Nanobody variants against a CheY-like receiver domain

The target was the CheY chemotaxis protein, or a CheY-like receiver (REC) domain, from Parafilimonas.

Target sequence: MPVFKKALFVDDDVIAINISERLLTFNGFAEEVVAKTDGEQAKAFLLHNKADLPDIIFVDLYMSIMSGVEFIKWLNTWQAKENLHVPVYVLSSSMSIDDFNLVSKHQISGYIVKPLTSGHLKEITTKHANKLHHFLKLY

Starting nanobody, numbered sequentially along the chain rather than by an antibody scheme: DVQLVESGGGVVQPGGSLRLSCVASGYTSGINMMGWYRQAPGKEREKVAHIFSLGSKLYADSAKGRFTISRDESKNTVYLQMNSLRPEDTAAYYCRADVDLGGPNYWGQGTLVTVSS

Backbone model:
């Protein structure tokens, strides 16, 4: 059974989207993958689907229309206001700390240097289970 | 809560090598990133290298090509292999761990590295 019901994948590279959609579904990671090609489309999707939000978000750092950084800033503010906690994973083609610094003050669940792999998905699955266990122990 | 203990600092000649270690304890399964920072006397603390729980590694320009961040199988110990050391690498080196990137962070007490002829 899929780990997540719905994943939102935000990347302006159509080839990356196609590869990632297959990766997520083939590995049983997500039942449905919703792909958006820029931050504005992703934002609109989230605002119009509040009753059926994605369980996990992947967002590319560099996009031409509403960058990944701009989207993450909006998403953090919006989630805090709505008391939502959808995990967000940032994808980057860069090994530079400077690129990570663009998002380091925002709450994100992970930072992945591309390509996204089945190994990453396995680790995310484990981390999600461990984080839930920790929260239950606190409450 | 996460506790961090650094070790491996010392005095070395230019061109030499040192390996720093940082052992994390406590809620280590919640750590999203561990990394090394350094602060030279009279200077601001600067980032050196990060390793993310998912395995990605990032480096500052000053470290790239000379320093390597890594971790053990448990992911509770992170290393910084420093090669081709220069006098300007002299600093206190601090380990940092982030629980939920952008959330709570924790610091070690530091380990001193001195590179002098």
């Amino acid at each position: 059974m899929p780990v997540f019901k719905k994943a939102l994948f935000v990347d302006d590279d159509v080839i990356a989207i196609n590869i990632s959609e297959r990766l997520l579904t083939f590995n049983g990671f997500a039942e449905e993958v919703v792909a958006k090609t820029d931050g504005e489309q992703a934002k609109a999707f989230l605002l119009h689907n509040k009753a059926d939000l994605p369980d996990i978000i992947f967002v590319d750092l560099y996009m031409s229309i509403m960058s990944g950084v701009e989207f993450i800033k909006w998403l953090n503010t919006w989630q805090a206001k709505e008391n939502l906690h959808v995990p967000v994973y940032v994808l980057s083609s860069s090994m530079s700390i400077d690129d990570f610094n663009l998002v380091s003050k925002h709450q994100i669940s992970g930072y992945i240097v591309k390509p996204l792999t089945s190994g990453h998905l396995k680790e995310i699955t484990t981390k999600h289970a461990n984080k839930l266990h920790h929260f239950l122990k606190l409450y | 809560d996460v506790q961090l203990v650094e070790s491996g600092g010392g005095v070395v000649q230019p061109g030499g090598s040192l390996r720093l270690s940082c052992v994390a304890s406590g809620y280590t399964s919640g750590i999203n990133m561990m990394g090394w920072y350094r602060q030279a006397p009279g200077k601001e603390r600067e980032k050196v290298a990060h390793i993310f729980s998912l395995g990605s590694k990032l480096y500052a320009d000053s470290a790239k090509g000379r320093f390597t961040i890594s971790r053990d199988e448990s992911k509770n110990t992170v290393y910084l292999q420093m090669n081709s050391l220069r006098p300007e690498d002299t600093a206190a080196y601090y380990c940092r761990a982030d629980v939920d990137l952008g959330g709570p962070n924790y610091w070690g007490q530091g380990t001193l590295v001195t590179v002098s002829s």

All structures and changes in binding described here were computed, and none was measured.

Variant 1. With Phe52→Lys and Leu58→Tyr, both in the binder's CDR2, the interface with the target was predicted to bind worse than that of the starting design. Neither sequence could be placed on the target with confidence, so there were no reliable contacts to explain the difference. The pair traded an aromatic ring for a positive charge at one position and an aliphatic side chain for a larger ring at the other, and the two effects could not be separated. The starting design was kept.

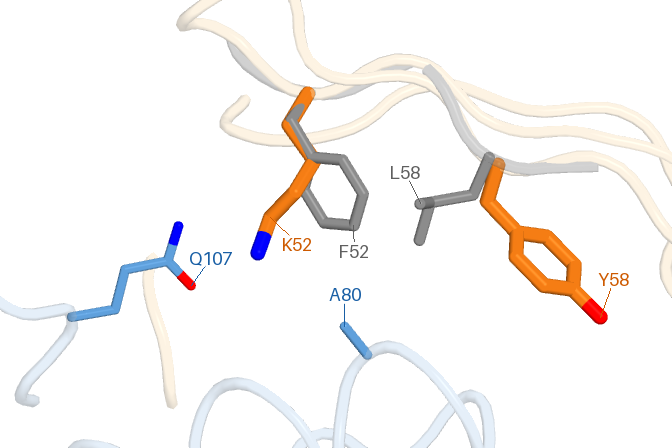
Leu58→Tyr and Phe52→Lys with target Ala80 and Gln107, the old binder laid onto the new pose; in close-ups the old side chain is gray, the new one orange and the target's residues blue. Dashes in these pictures mark polar contacts in a single prediction; the description keeps to bonds found in a majority of the models.

Variant 2. For this binder, Tyr59→Leu in CDR2 was predicted to hinder binding relative to the starting design. Leucine kept the position hydrophobic but gave up tyrosine's flat ring and hydroxyl. The binding arrangement was again uncertain both before and after, so the loss could not be traced to any contact. The mutation was dropped.

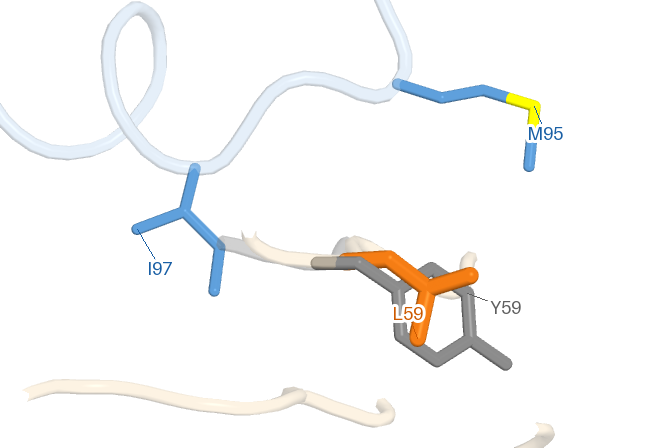
Tyr59→Leu, shown with target Met95 and Ile97.

Variant 3. Predicted binding to the target under His50→Leu, in CDR2, was greatly improved over the starting design. The binder now took up a well-defined position, with Leu50 resting against Ile97 and Phe100 on a target helix. Both are nonpolar, and leucine can cover them without burying the polar ring nitrogens that histidine carries. That better match probably helped the binder settle onto this surface. This variant became the best design so far.

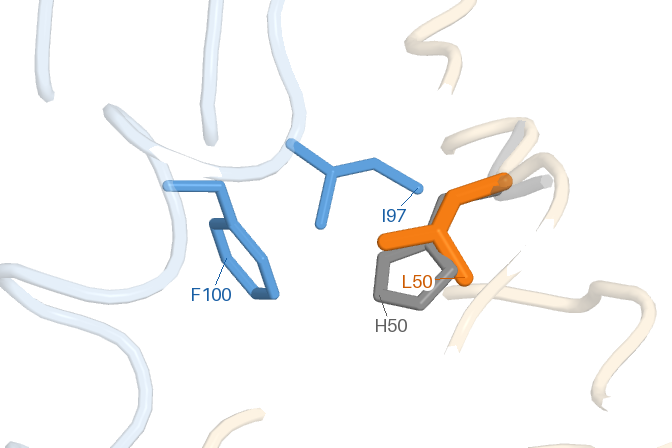
His50→Leu, shown with target Ile97 and Phe100.

Variant 4. Leu58→Glu was evaluated next, and the result was predicted to be a far looser binder than the best design so far. The binder's Leu58 had sat among target Met95, Ile97, Phe100 and Tyr111, a largely hydrophobic cluster drawn from a loop, a helix and a strand. With glutamate there, the complex had no dependable arrangement. A carboxylate is costly to strip of water, and this cluster offered no positive partner, which probably contributed to the loss. Leu58 was retained.

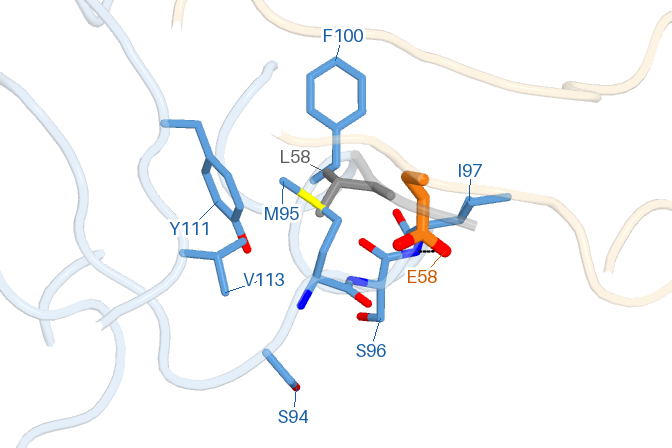
Leu58→Glu, shown with target residues including Met95, Ile97, Phe100 and Tyr111.

Variant 5. When Leu58→Met was introduced, the modelled complex was much weaker than that of the best design so far. Leucine's contacts with target Met95, Ile97, Phe100 and Tyr111 gave way to an uncertain placement of the whole binder. Methionine is hydrophobic and similar in volume, but it is longer, unbranched and more flexible. The site therefore seemed to select for shape as well as nonpolar character. The mutation was discarded.

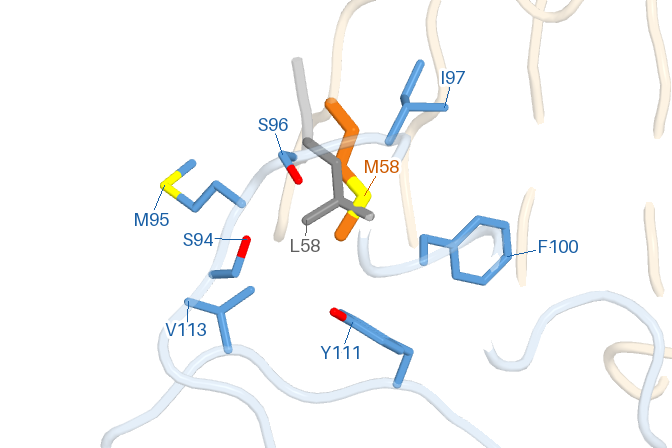
Leu58→Met, shown with target residues including Met95, Ile97, Phe100 and Tyr111.

Variant 6. Against the target, the Lys57→Ile variant was predicted to perform on par with the best design so far. This CDR2 residue only grazed target Met95, whether it was lysine or isoleucine. Although next in sequence to the binder's closely packed Leu58, it apparently lay too far to the edge for the lost charge or the added hydrophobicity to matter. Lys57 stayed.

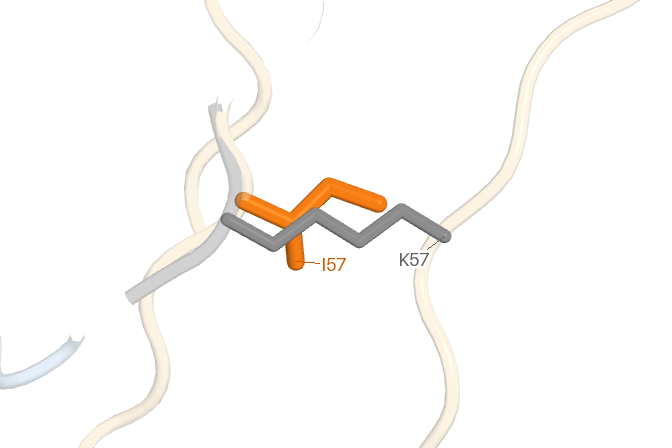
Lys57→Ile, with no target residue close enough to be drawn.

Variant 7. With Asn32→Lys in CDR1 and Leu58→Lys in CDR2, the interface was predicted to bind far worse than that of the best design so far. The binder's Asn32 had formed a hydrogen bond with target Lys127, and Leu58 had occupied the hydrophobic cluster. The double mutant could not be positioned reliably. One new lysine might have been repelled by target Lys127, and the other would have brought a charge among nonpolar side chains, but the blame could not be divided between them. Neither was kept.

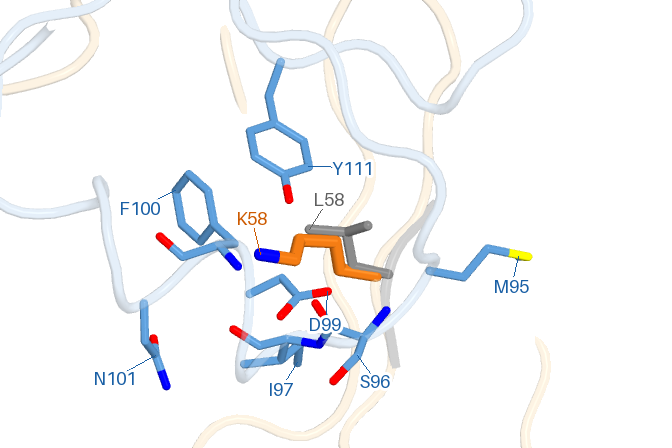
Leu58→Lys, with the variant laid onto the earlier design's pose, shown with target residues including Met95, Ile97, Phe100 and Tyr111.

Variant 8. For this binder, Leu58→Ile was predicted to help binding relative to the best design so far. Isoleucine touched the same target residues as leucine had, namely Met95, Ile97, Phe100 and Tyr111, while the binder's Leu50 lost its contact with target Ile97. The contacts alone did not explain the gain. Isoleucine has the same size as leucine but branches closer to the backbone, which may have fitted the cluster better or steadied this stretch of CDR2. The variant, carrying Leu50 and Ile58, became the best design so far.

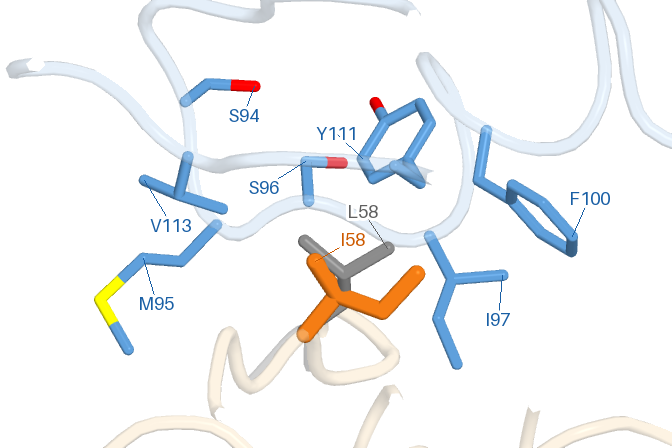
Leu58→Ile, shown with target residues including Met95, Ile97, Phe100 and Tyr111.

Variant 9. Computed binding under Ser56→Tyr, in CDR2, was severely impaired compared with the best design so far. The binder's Ser56 had lain against Ile112 and Val113 on a target strand and made a hydrogen bond to the Val113 backbone. With tyrosine, no trustworthy complex emerged. A serine that close to the target's main chain probably had little room around it, and tyrosine's hydroxyl, at the far end of a ring, would be poorly placed to make the same bond. Ser56 was retained.

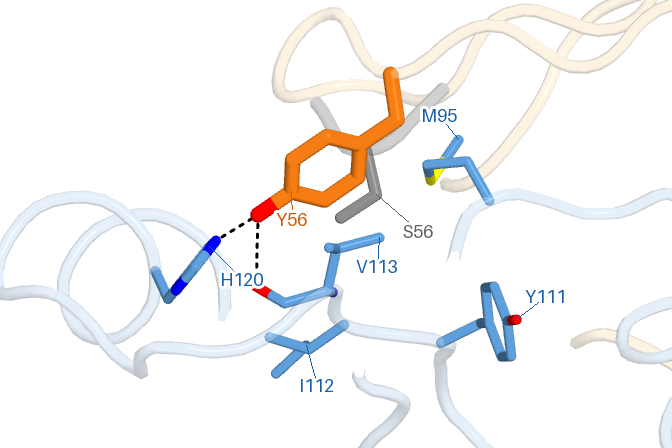
Ser56→Tyr, shown with target residues including Tyr111, Ile112 and Val113.

Variant 10. Tyr59→Asn was evaluated, and it gave a binder predicted to be far looser than the best design so far. The binder's Tyr59 had made backbone-to-backbone hydrogen bonds with target Met95 and Ile97 and had also packed against Met95. Asparagine kept the backbone bonds but lost the packing. Elsewhere, binder Tyr27 gained a contact with target His134 and binder Asp100 formed a salt bridge with target Lys131, without rescuing the outcome. Together with the poorer prediction for leucine in the starting design, this suggested that tyrosine's ring mattered beyond the backbone pairing. The mutation was dropped.

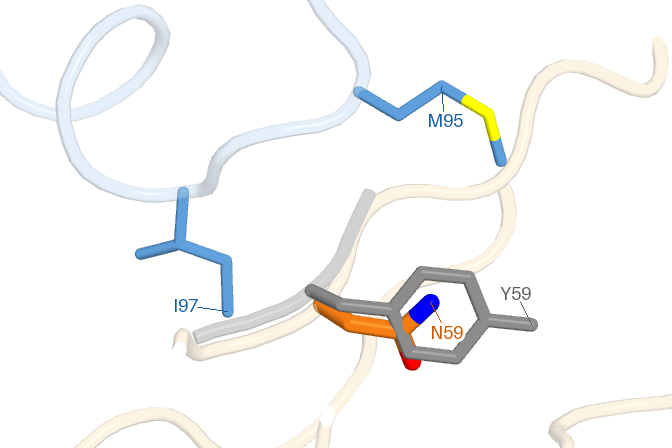
Tyr59→Asn, shown with target Met95 and Ile97.

Variant 11. When Ile58→Tyr was introduced, the predicted complex was much weaker than that of the best design so far. Isoleucine had nestled among target Met95, Ile97, Phe100 and Tyr111, whereas the tyrosine variant had no well-supported binding position. Having aromatic neighbours was evidently not enough to accommodate a ring, which was probably too large or too flat for the space. Of the residues tried here, only the compact, branched leucine and isoleucine supported a defined complex. Ile58 stayed.

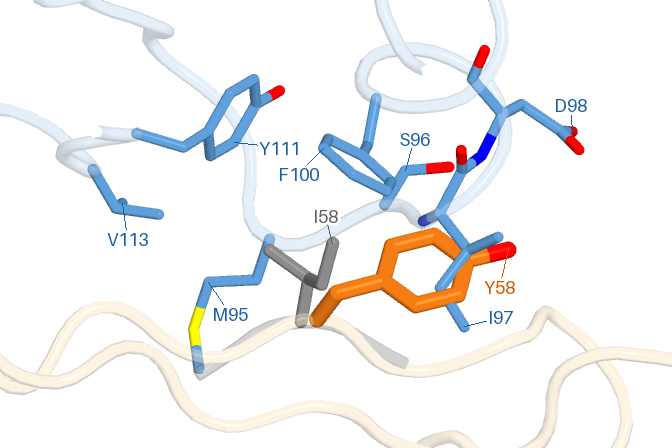
Ile58→Tyr, with the variant laid onto the earlier design's pose, shown with target residues including Met95, Ile97, Phe100 and Tyr111.

Variant 12. Against the target, the Tyr27→Glu variant was predicted to perform about as well as the best design so far. Neither side chain at this CDR1 position made a lasting contact with the target, which was consistent with such a large chemical change having little effect. A salt bridge between binder Lys75 and target Glu123 disappeared with no evident net cost, so it was probably not a mainstay of the interface. The mutation was not carried forward.

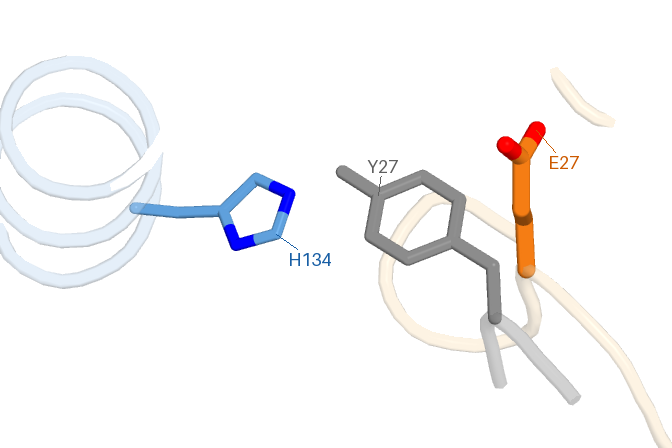
Tyr27→Glu, shown with target His134.

Variant 13. For the Ser56→Ala variant, the interface was predicted to bind worse than that of the best design so far. Alanine still touched target Val113, but the hydrogen bond to that residue's backbone and the contact with Ile112 were gone. Since alanine is serine without the hydroxyl, the comparison pointed to a real contribution from that group. The loss was milder than with tyrosine, presumably because a small side chain still fitted. Ser56 was kept.

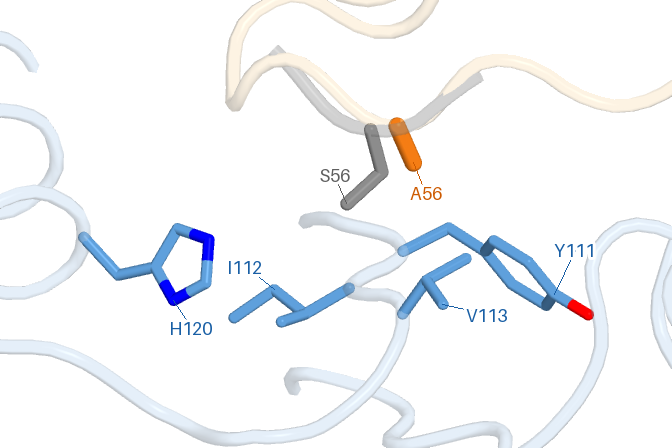
Ser56→Ala, shown with target residues including Tyr111, Ile112 and Val113.

Variant 14. For this binder, the reversion Leu50→His was predicted to hinder binding greatly relative to the best design so far. The binder's Leu50 had packed against target Phe100. Histidine touched target Ile97 instead, and the binder's framework residue Lys47 also lost its contact with Phe100. The complex remained defined, yet the result agreed with variant 3 and suggested that covering Phe100 with a nonpolar side chain was important. Leu50 was retained.

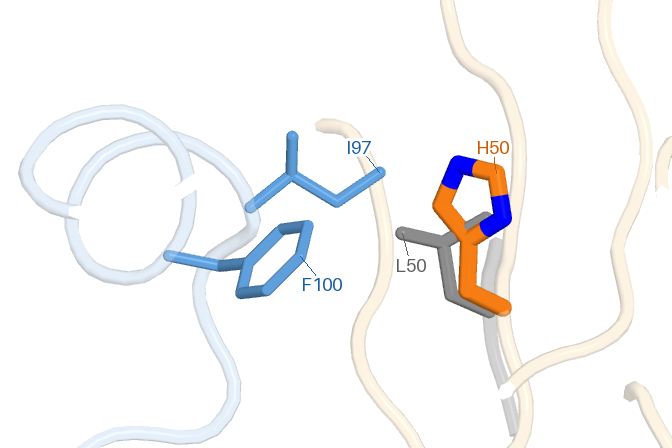
Leu50→His, shown with target Ile97 and Phe100.

Variant 15. Predicted binding under Ser56→Val was strongly impaired compared with the best design so far. Serine's contacts with target Ile112 and Val113, including the bond to the Val113 backbone, were replaced by an unresolved binding arrangement. Valine might have seemed a match for those hydrophobic neighbours, but it has no hydroxyl and adds a branch next to the backbone. Across the substitutions tried, losing the hydrogen bond appeared costly, and adding bulk as well appeared much more so. The mutation was discarded.

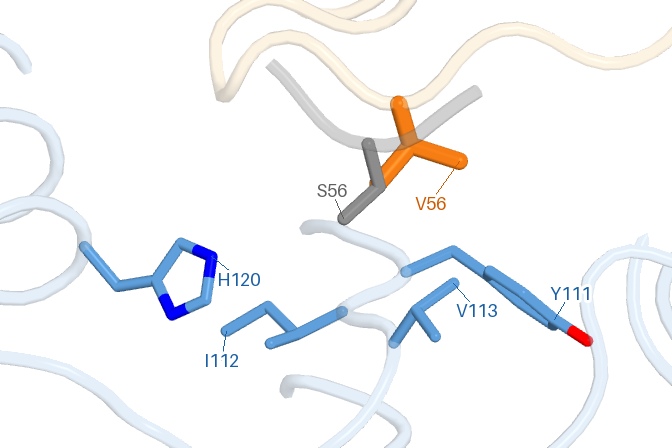
Ser56→Val, shown with target residues including Tyr111, Ile112 and Val113.

Variant 16. Asn32→Glu in CDR1 and Asn105→Tyr in CDR3 were evaluated together, and the result was predicted to be a tighter binder than the best design so far. At binder position 32, the hydrogen bond to target Lys127 became a salt bridge, with the carboxylate complementing the lysine's positive charge. Position 105 made no persistent target contact as either asparagine or tyrosine. The salt bridge was a plausible source of the gain, but neither mutation was tested alone, and an indirect effect of Tyr105 could not be excluded. Both were carried forward.

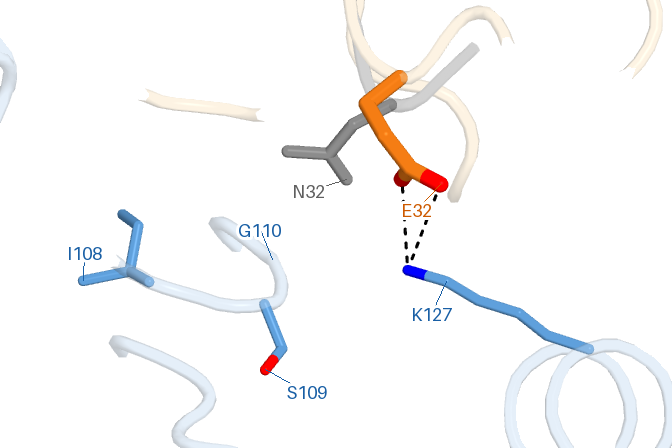
Asn32→Glu, shown with target Ile108, Ser109, Gly110 and Lys127.

Variant 16 was the best design overall. It carried Asn32→Glu, His50→Leu, Leu58→Ile and Asn105→Tyr, had a confidently modelled interface, and was predicted to bind far better than the starting design.

Final sequence: DVQLVESGGGVVQPGGSLRLSCVASGYTSGIEMMGWYRQAPGKEREKVALIFSLGSKIYADSAKGRFTISRDESKNTVYLQMNSLRPEDTAAYYCRADVDLGGPYYWGQGTLVTVSS

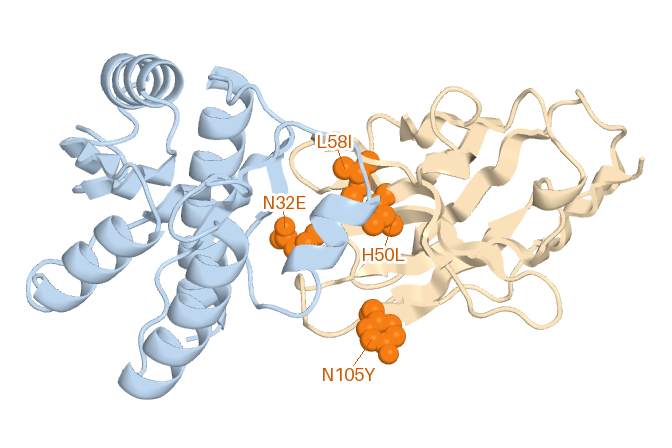
The whole final complex, with the target in pale blue, the binder in pale orange and the side chains that differ from the start as orange spheres.

The predictions favored a binder that covered the target's hydrophobic surface around Met95, Ile97 and Phe100, mainly with CDR2. The preferred side chains were leucine at binder position 50, against Phe100, and isoleucine at 58, against Met95, Ile97 and Phe100. Tyrosine was favored at 59, where its side chain packed on Met95 while its backbone paired with the target's. Position 56 called for serine, small enough to lie against the target strand and able to bond to the Val113 backbone. Glutamate at 32, opposite target Lys127, was favored too, though only tested alongside Tyr105.

Other contacts in the final model were not probed individually. Binder Met33, Lys47 and Phe52 also covered target Phe100, with Lys47 hydrogen-bonding to Asn101 and Phe52 reaching Tyr111. Binder Leu54 lay against target Tyr89, Ile112, Glu123 and Ile124, and binder Leu101 against target Ile108 and Gly110. Binder Asp61 sat near the like-charged target Asp98, a possible liability that went untested.

The predictions argued against histidine at binder position 50, against charged, aromatic or long flexible side chains at 58, against added bulk or loss of the hydroxyl at 56, and against giving up the ring at 59. The substitutions tried at the peripheral positions 27 and 57 made little difference. Above all, the modelled target favored closely fitting nonpolar side chains on its hydrophobic patch, with polar groups placed where they had a partner.